Minibinder designs against a cyanobacterial family 2 glycosyltransferase

The target was a glycosyltransferase family 2 protein from Cyanophyceae, possibly a single domain of it.

Target sequence: MKLSLITATHHRPHYLQQKALPSVLAQSVEGSELEWIVVNDGSNPETAQLIAPLRSHFAVVHLPMPHPEEGFGLCHARNLGLQHATGEIVAYLDDDNAIAPDFTRQVLHFFEQRPDINFTMVQQRRRRDTPQKQGQSFVAPATDCTASSLLRQDDLFDSNGFAHRR

Starting binder sequence: GFEVEERGVRIRADELERGGETYVQLTFRFDDPERNRRFLERAHEFVSRLSRLLSESPELSLPEVARLAMRLYNRMFN

Folding the sequences together gives this model.
Amino acid sequence: MKLSLITATHHRPHYLQQKALPSVLAQSVEGSELEWIVVNDGSNPETAQLIAPLRSHFAVVHLPMPHPEEGFGLCHARNLGLQHATGEIVAYLDDDNAIAPDFTRQVLHFFEQRPDINFTMVQQRRRRDTPQKQGQSFVAPATDCTASSLLRQDDLFDSNGFAHRR
Amino acid sequence: GFEVEERGVRIRADELERGGETYVQLTFRFDDPERNRRFLERAHEFVSRLSRLLSESPELSLPEVARLAMRLYNRMFN
């Protein structure tokens, strides 16, 4: 079973280099179990230069695309990545986030144990008895990897919160 | 955990605890590959909307979480 991990990035090679890339390289799985798909929205040349040397020893796919004239390129980029995915399981990693070293193994194990599940997501809950200010300016955490940067490597989904069968 | 089923979609809510934090895990089963494919086309939008609703109501029980997810699913896809 193989995971296709999709990262969309738009003119942010420094985040990719400092956050996502090291965490993907640190995954403790066989090379046949992980494919990293980097969708390069706007075809940034620094992003291409970061990915190019990885191809000789890592299963990485670089997909340059033109930035769309309307809307945000993130939705278009993630869809392009999904169209090129070859893994039975798909997950998403933002370019400014990281995944724990056992993330791929845990995701594949989850779907191996549950052949009938098509899609799963995880969201952190606040404790019921915790006092807090409830302004609507508070950032929703579930699609944000901020919670994943606090998660240990034994967490099931420690970034962005969802994975699915292709 | 708690599970709801409507129109060939099963949604289960479970509670997870790790590192002193509590999480809700939602799992989806589709009986029809076409329902699955249509869901995946808008999965990011669904996750974004549901995550916002859950963060606005952090004390929902697992049955309430599962039912909220089903209501959002029906609004977006049916």
């Amino acid at each position: 079973m193989k995971l296709s991990l999709i990262t969309a990035t738009h003119h942010r090679p420094h985040y990719l280099q400092q956050k996502a890339l090291p965490s993907v390289l640190a995954q403790s799985v066989e090379g046949s179990e992980l494919e990293w798909i980097v969708v390069n929205d706007g075809s940034n040349p620094e992003t291409a230069q970061l990915i190019a040397p990885l191809r000789s020893h890592f299963a990485v796919v670089h997909l340059p695309m033109p930035h769309p004239e309307e809307g945000f390129g993130l939705c278009h980029a993630r869809n392009l990545g999904l169209q090129h995915a070859t893994g039975e399981i798909v997950a998403y990693l933002d370019d400014d986030n990281a995944i724990a070293p056992d993330f791929t193994r845990q995701v594949l194990h989850f779907f191996e144990q549950r052949p009938d599940i098509n899609f799963t997501m995880v969201q952190q809950r606040r404790r019921r008895d915790t006092p807090q200010k409830q302004g609507q300016s508070f950032v929703a955490p579930a699609t944000d990897c901020t919670a994943s940067s606090l998660l240990r490597q034994d967490d099931l989904f420690d970034s962005n919160g969802f994975a699915h069968r292709r | 955990g708690f599970e709801v089923e409507e129109r060939g979609v099963r949604i289960r809510a479970d509670e997870l605890e790790r590192g002193g934090e509590t999480y809700v895990q939602l799992t989806f089963r589709f009986d029809d590959p076409e329902r699955n494919r249509r869901f995946l086309e808008r999965a990011h939008e669904f996750v974004s909307r549901l995550s916002r609703l859950l963060s606005e109501s952090p004390e929902l029980s697992l049955p309430e979480v599962a039912r909220l997810a089903m209501r959002l699913y029906n609004r977006m896809f049916n």

All structures and binding outcomes reported here came from computational prediction, and none was measured experimentally.

The first candidate, Gly20Tyr+Phe39Trp, scored far below the starting design in predicted binding. Gly20, in a binder loop, had made no steady target contact, while Phe39, in helix 1, had rested against target Phe119. The candidate could not be placed reliably on the target. Tryptophan may have crowded Phe119, or the loop may have needed glycine's flexibility. The starting design remained the current lead.

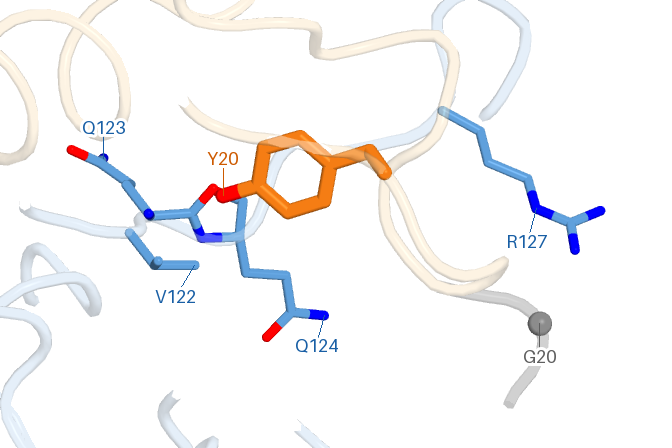
Gly20Tyr overlaid on the earlier pose near target Val122, Gln123, Gln124 and Arg127, with the old residue in gray, the new one in orange and target residues in blue. The close-ups each come from a single predicted structure, whose polar contacts are dashed; the discussion ignores those that don't recur across predictions.

With Leu26Met+His44Asp, predicted binding was reduced. In binder strand 3, Met26 kept leucine's backbone hydrogen bonds and its packing against target Met121. In helix 1, His44 had hydrogen-bonded to target Arg78 and lain against Arg78, Tyr92 and Phe162. Asp44 formed a salt bridge with Arg78 and touched Cys145 and Phe162, but lost Tyr92 as the binder shifted. A ring may suit this partly aromatic site better than a small carboxylate. Neither edit was kept.

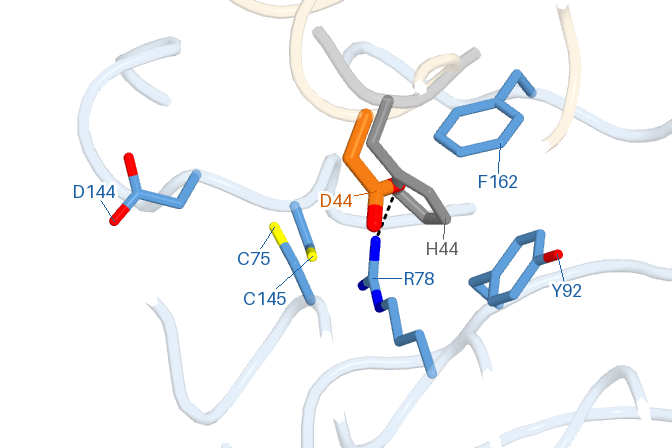
His44Asp with target Arg78, Tyr92, Cys145 and Phe162.

Arg18Tyr+Phe28Ala left predicted binding essentially unchanged, and the current lead stood. Arg18, in binder strand 2, had only grazed target Arg152, and tyrosine found no steady partner. In strand 3, Ala28 preserved the backbone hydrogen bonds to target Asn118 and Phe119 and still touched Phe119. The pose adjusted, bringing binder Phe30 and Phe46 against Phe119, which may have compensated for the missing ring.

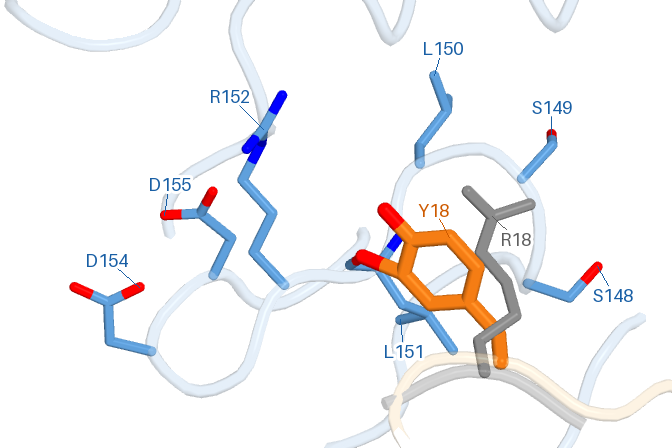
Arg18Tyr with target Arg152, Asp154 and Asp155.

The modelled interaction became much weaker with Gln25Lys+Phe30Ile, both in strand 3. Gln25 had hydrogen-bonded to target Thr120 and packed against Phe110 and Val122, whereas lysine retained only Val122. Ile30 kept the backbone hydrogen bond to target Asn118 but lost phenylalanine's packing there. The binder moved, and its Arg29 lost a salt bridge to target Asp116. A charge beside nonpolar residues and looser packing were both plausible causes, and the pair was discarded.

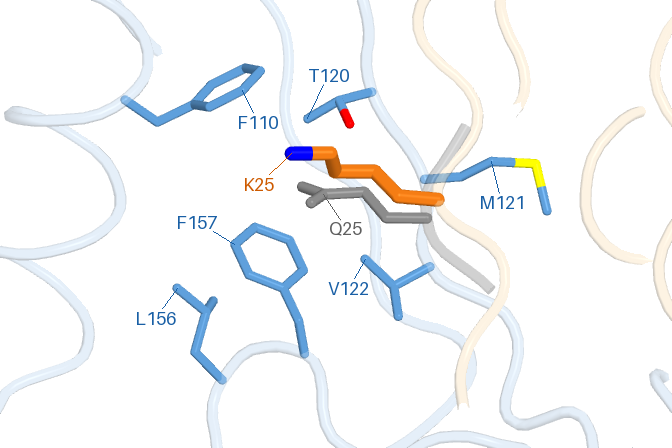
Gln25Lys with target Phe110, Thr120 and Val122.

Val47Ile+Pro58Asn was predicted to bind far more weakly than the current lead and was dropped. Ile47, in helix 1, met the same target residues as valine: Phe119, Met121 and Phe162. In a binder loop, Pro58 had brushed target Arg125 and Arg126, while Asn58 brushed Phe138 in a displaced pose. These contacts did not explain so large a loss.

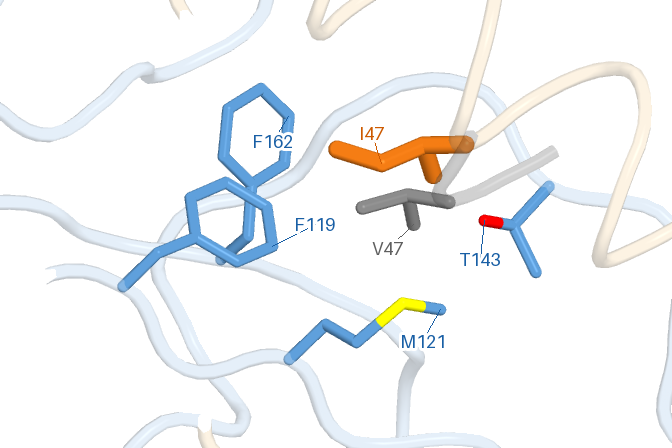
Val47Ile with target Phe119, Met121 and Phe162.

Predicted binding also fell sharply with Arg18Ala+Phe28Arg, which was rejected. No dependable pose was obtained. Binder Arg18 had been marginal to the interface, whereas Phe28 had lain against target Phe119 within the paired strands. Since a candidate with alanine at 28 had been tolerated, placing a long, charged side chain against this hydrophobic surface seemed a likelier problem than losing the ring.

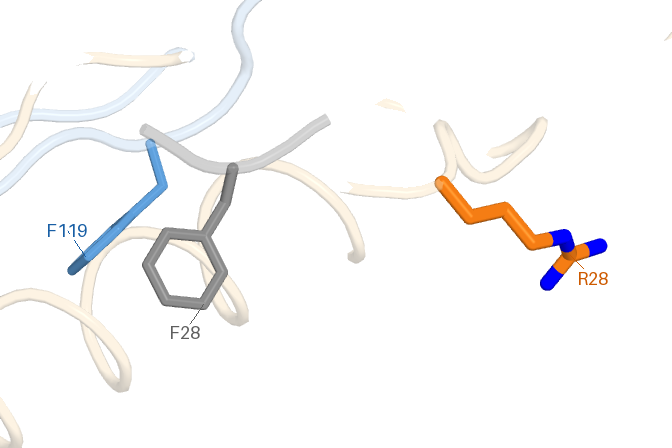
Phe28Arg overlaid on the earlier pose beside target Phe119.

Leu40His+Leu60Tyr gave weaker predicted binding and was not carried forward. His40, in helix 1, packed against target His164 as leucine had, and Tyr60, in a loop, kept the backbone hydrogen bond to target Arg125. The pose shifted, but the retained contacts offered no clear reason for the decline.

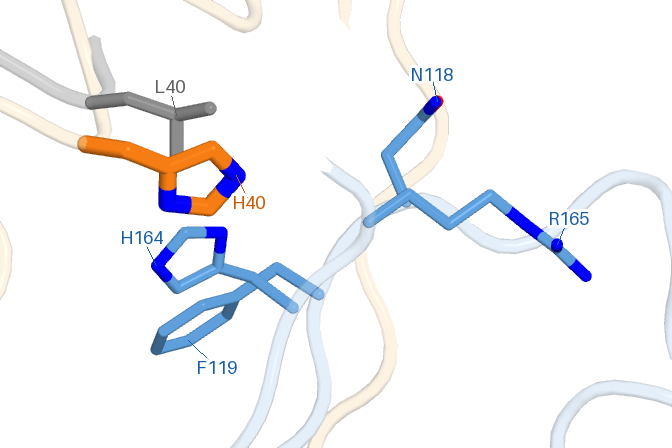
Leu40His with target Asn118, Phe119, His164 and Arg165.

For Glu15Met+Thr27Val, predicted binding was about the same, leaving the current lead in place. In binder strand 2, Met15 replaced glutamate's salt bridge to target Arg125 with packing against that residue. In strand 3, Val27 lay against target Ile117 like the similarly shaped threonine. The salt bridge therefore appeared replaceable, perhaps because arginine's long side chain also offers nonpolar surface.

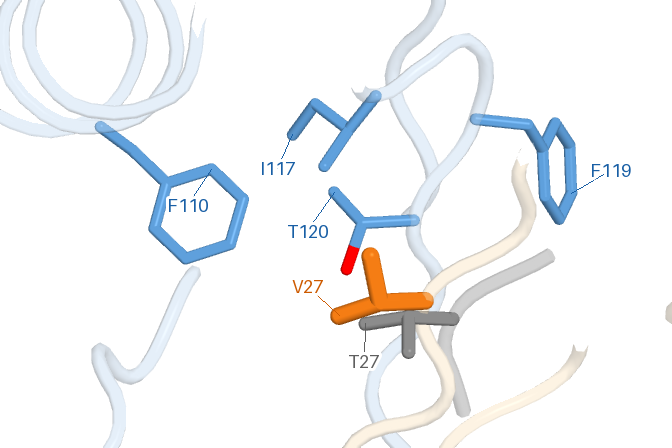
Thr27Val with target Phe110, Ile117, Phe119 and Thr120.

Thr22Ser+Asn36Phe improved predicted binding and became the current lead. In strand 3, Ser22 maintained backbone pairing with target Arg125, although threonine's packing there was lost in this model. In helix 1, Asn36 had touched target Asn118, and Phe36 reached Arg165 as well. An aromatic face can pack well against amide and guanidinium groups, which may account for the gain, but the pose also shifted and neither edit was tested alone.

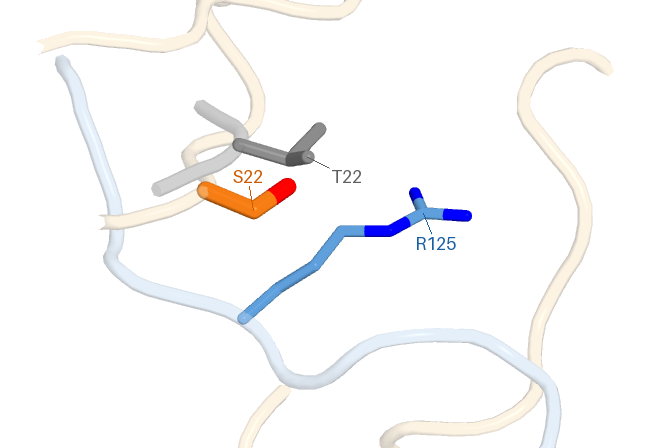
Thr22Ser beside target Arg125.

On that background, Thr27Ser+Ala43Ile was predicted to bind more tightly, and both edits joined the current lead. Binder Ser27 stayed against target Ile117 and added a hydrogen bond to Thr120. In helix 1, Ala43 had reached only target Phe162, while isoleucine also contacted Phe119 and His164, apparently filling space among these rings. The gain came despite the loss of the salt bridge from binder Arg29 to target Asp116 and the approach of binder Arg12 to the like-charged target Arg114.

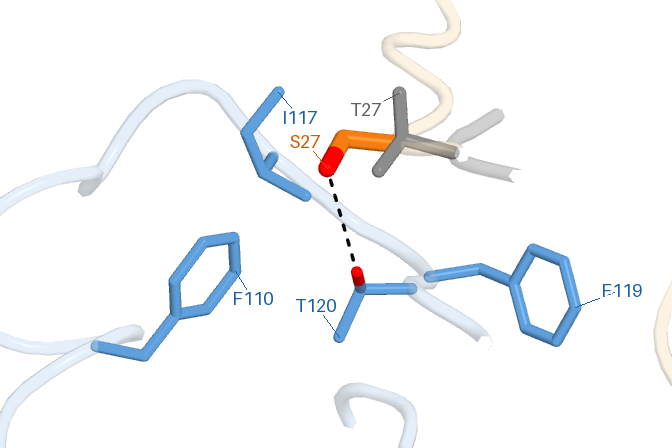
Thr27Ser with target Phe110, Ile117, Phe119 and Thr120.

Val47Tyr+Pro58Trp scored about level with the current lead in predicted binding and was not adopted. Binder Tyr47 gave up target Phe119, kept Met121 and Phe162, and hydrogen-bonded to the backbone of Gly161. Trp58 extended proline's contact with target Arg126 to Arg127. This tolerance argued against blaming the earlier Val47Ile+Pro58Asn loss simply on extra bulk at 47 or the absence of proline at 58.

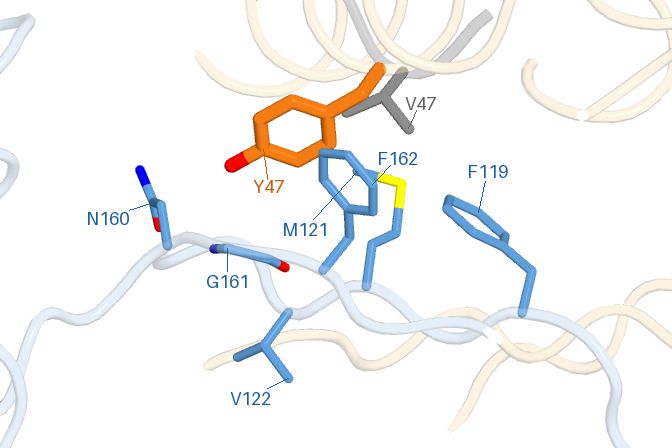
Val47Tyr with target Phe119, Met121, Gly161 and Phe162.

With Glu21Leu+Val24Gln, both in strand 3, predicted binding was greatly reduced, and the current lead was retained. Glu21 had hydrogen-bonded to target Gln124, and Val24 had paired with the backbone of Gln123 while packing against Gln123 and Arg125. The candidate had no reliable pose. Leucine cannot make a side-chain hydrogen bond, and glutamine favors a strand less than valine does, so either edit could have disturbed the pairing.

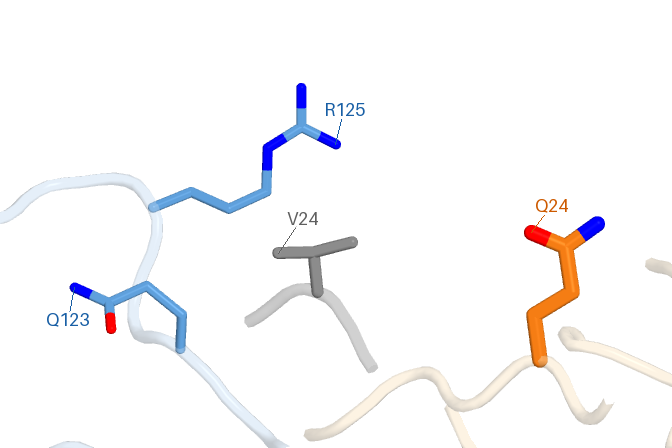
Val24Gln overlaid on the earlier pose with target Gln123 and Arg125.

Gln25Met+Ser27Thr made little difference to predicted binding and was set aside. Both strand 3 side chains lost their hydrogen bonds to target Thr120. Met25 packed against target Phe110 as well as Val122, Thr27 stayed on Ile117, and binder Arg29 regained its salt bridge to Asp116. Nonpolar packing and the restored ion pair may have offset the lost bonds. The result also hinted that Ile43 had contributed more than Ser27 to the earlier gain.

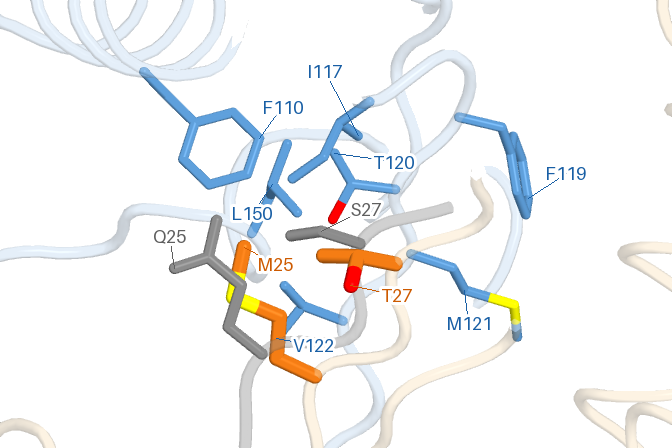
Gln25Met+Ser27Thr with target Phe110, Ile117, Thr120 and Val122.

The modelled interaction held steady with Arg29Phe+Ile43Val, so the current lead did not change. In strand 3, Phe29 lay against target Asp116 as arginine had, and binder Arg10 formed a salt bridge to that aspartate. Val43, in helix 1, lost target His164 but retained Phe119 and Phe162, suggesting that a smaller branched side chain could cover enough of this patch.

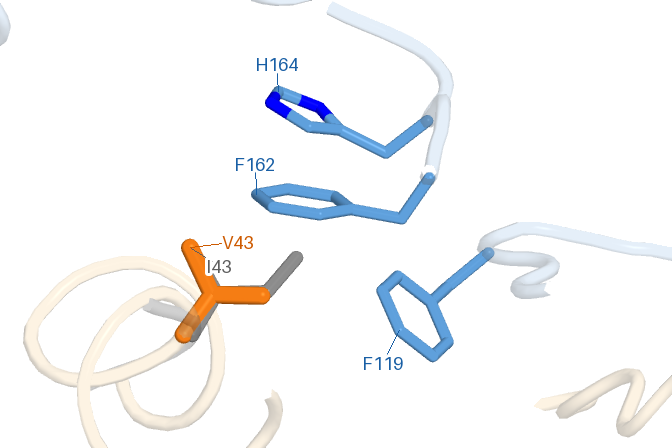
Ile43Val with target Phe119, Phe162 and His164.

Phe28Met+Ser55Asp likewise left predicted binding about unchanged and was not kept. Binder Met28 preserved the strand pairing and the contact with target Phe119, consistent with this position accepting several nonpolar residues. Ser55, in helix 1, had only skimmed target Gln123 and Arg127, while aspartate hydrogen-bonded to Gln123. Binder Phe46 gained contact with target Phe119 and binder Val47 lost Met121, with no evident net benefit.

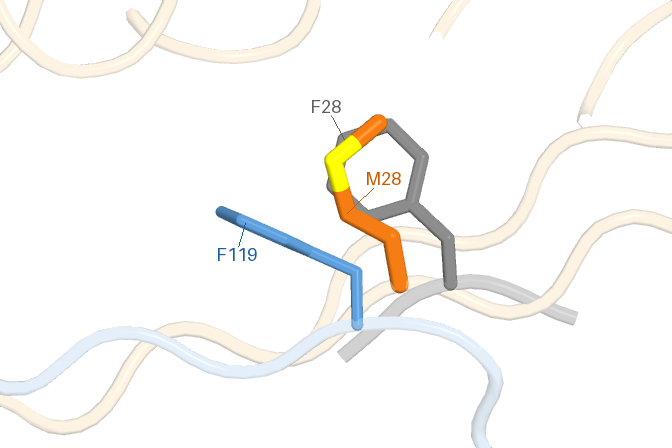
Phe28Met beside target Phe119.

The best design overall carried Thr22Ser+Thr27Ser+Asn36Phe+Ala43Ile. Its predicted binding was much stronger than that of the starting design, and its interface was modelled with confidence.

Final binder sequence: GFEVEERGVRIRADELERGGESYVQLSFRFDDPERFRRFLERIHEFVSRLSRLLSESPELSLPEVARLAMRLYNRMFN

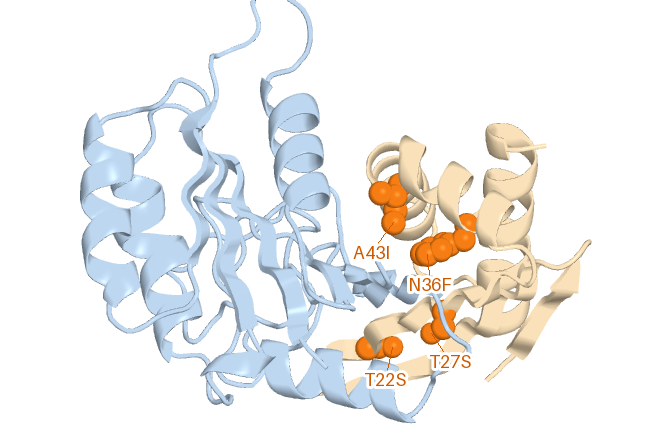
The final complex, with the target in pale blue, the binder in pale orange and side chains that differ from the start as orange spheres.

Taken together, the predictions favored a binder strand that paired its backbone with the target from Asn118 to Arg125, through binder positions 22, 24, 26, 28 and 30. The best design held Glu21 by target Gln124, a strand-favoring valine at 24 and an aromatic ring at 30. Nonpolar residues of varied size suited position 28, glutamine or methionine suited 25, and small side chains suited 27. Alongside the strand, the predictions favored a helix covering target Phe119, Met121, Phe162 and His164, with phenylalanine at 39, leucine at 40, isoleucine or valine at 43, and valine or tyrosine at 47. Phe36 beside target Asn118 and Arg165, and His44 against Arg78 and Tyr92, completed that face. Individual salt bridges appeared to matter less than backbone pairing and hydrophobic fit.

The predictions argued against positive charge at binder positions 25 and 28, aspartate at 44, and replacing Glu21 and Val24 together. Tyr20 with Trp39, Ile47 with Asn58, and His40 with Tyr60 were also disfavored. Because every candidate carried paired edits, these preferences remained inferences about combinations, with no single edit's effect established.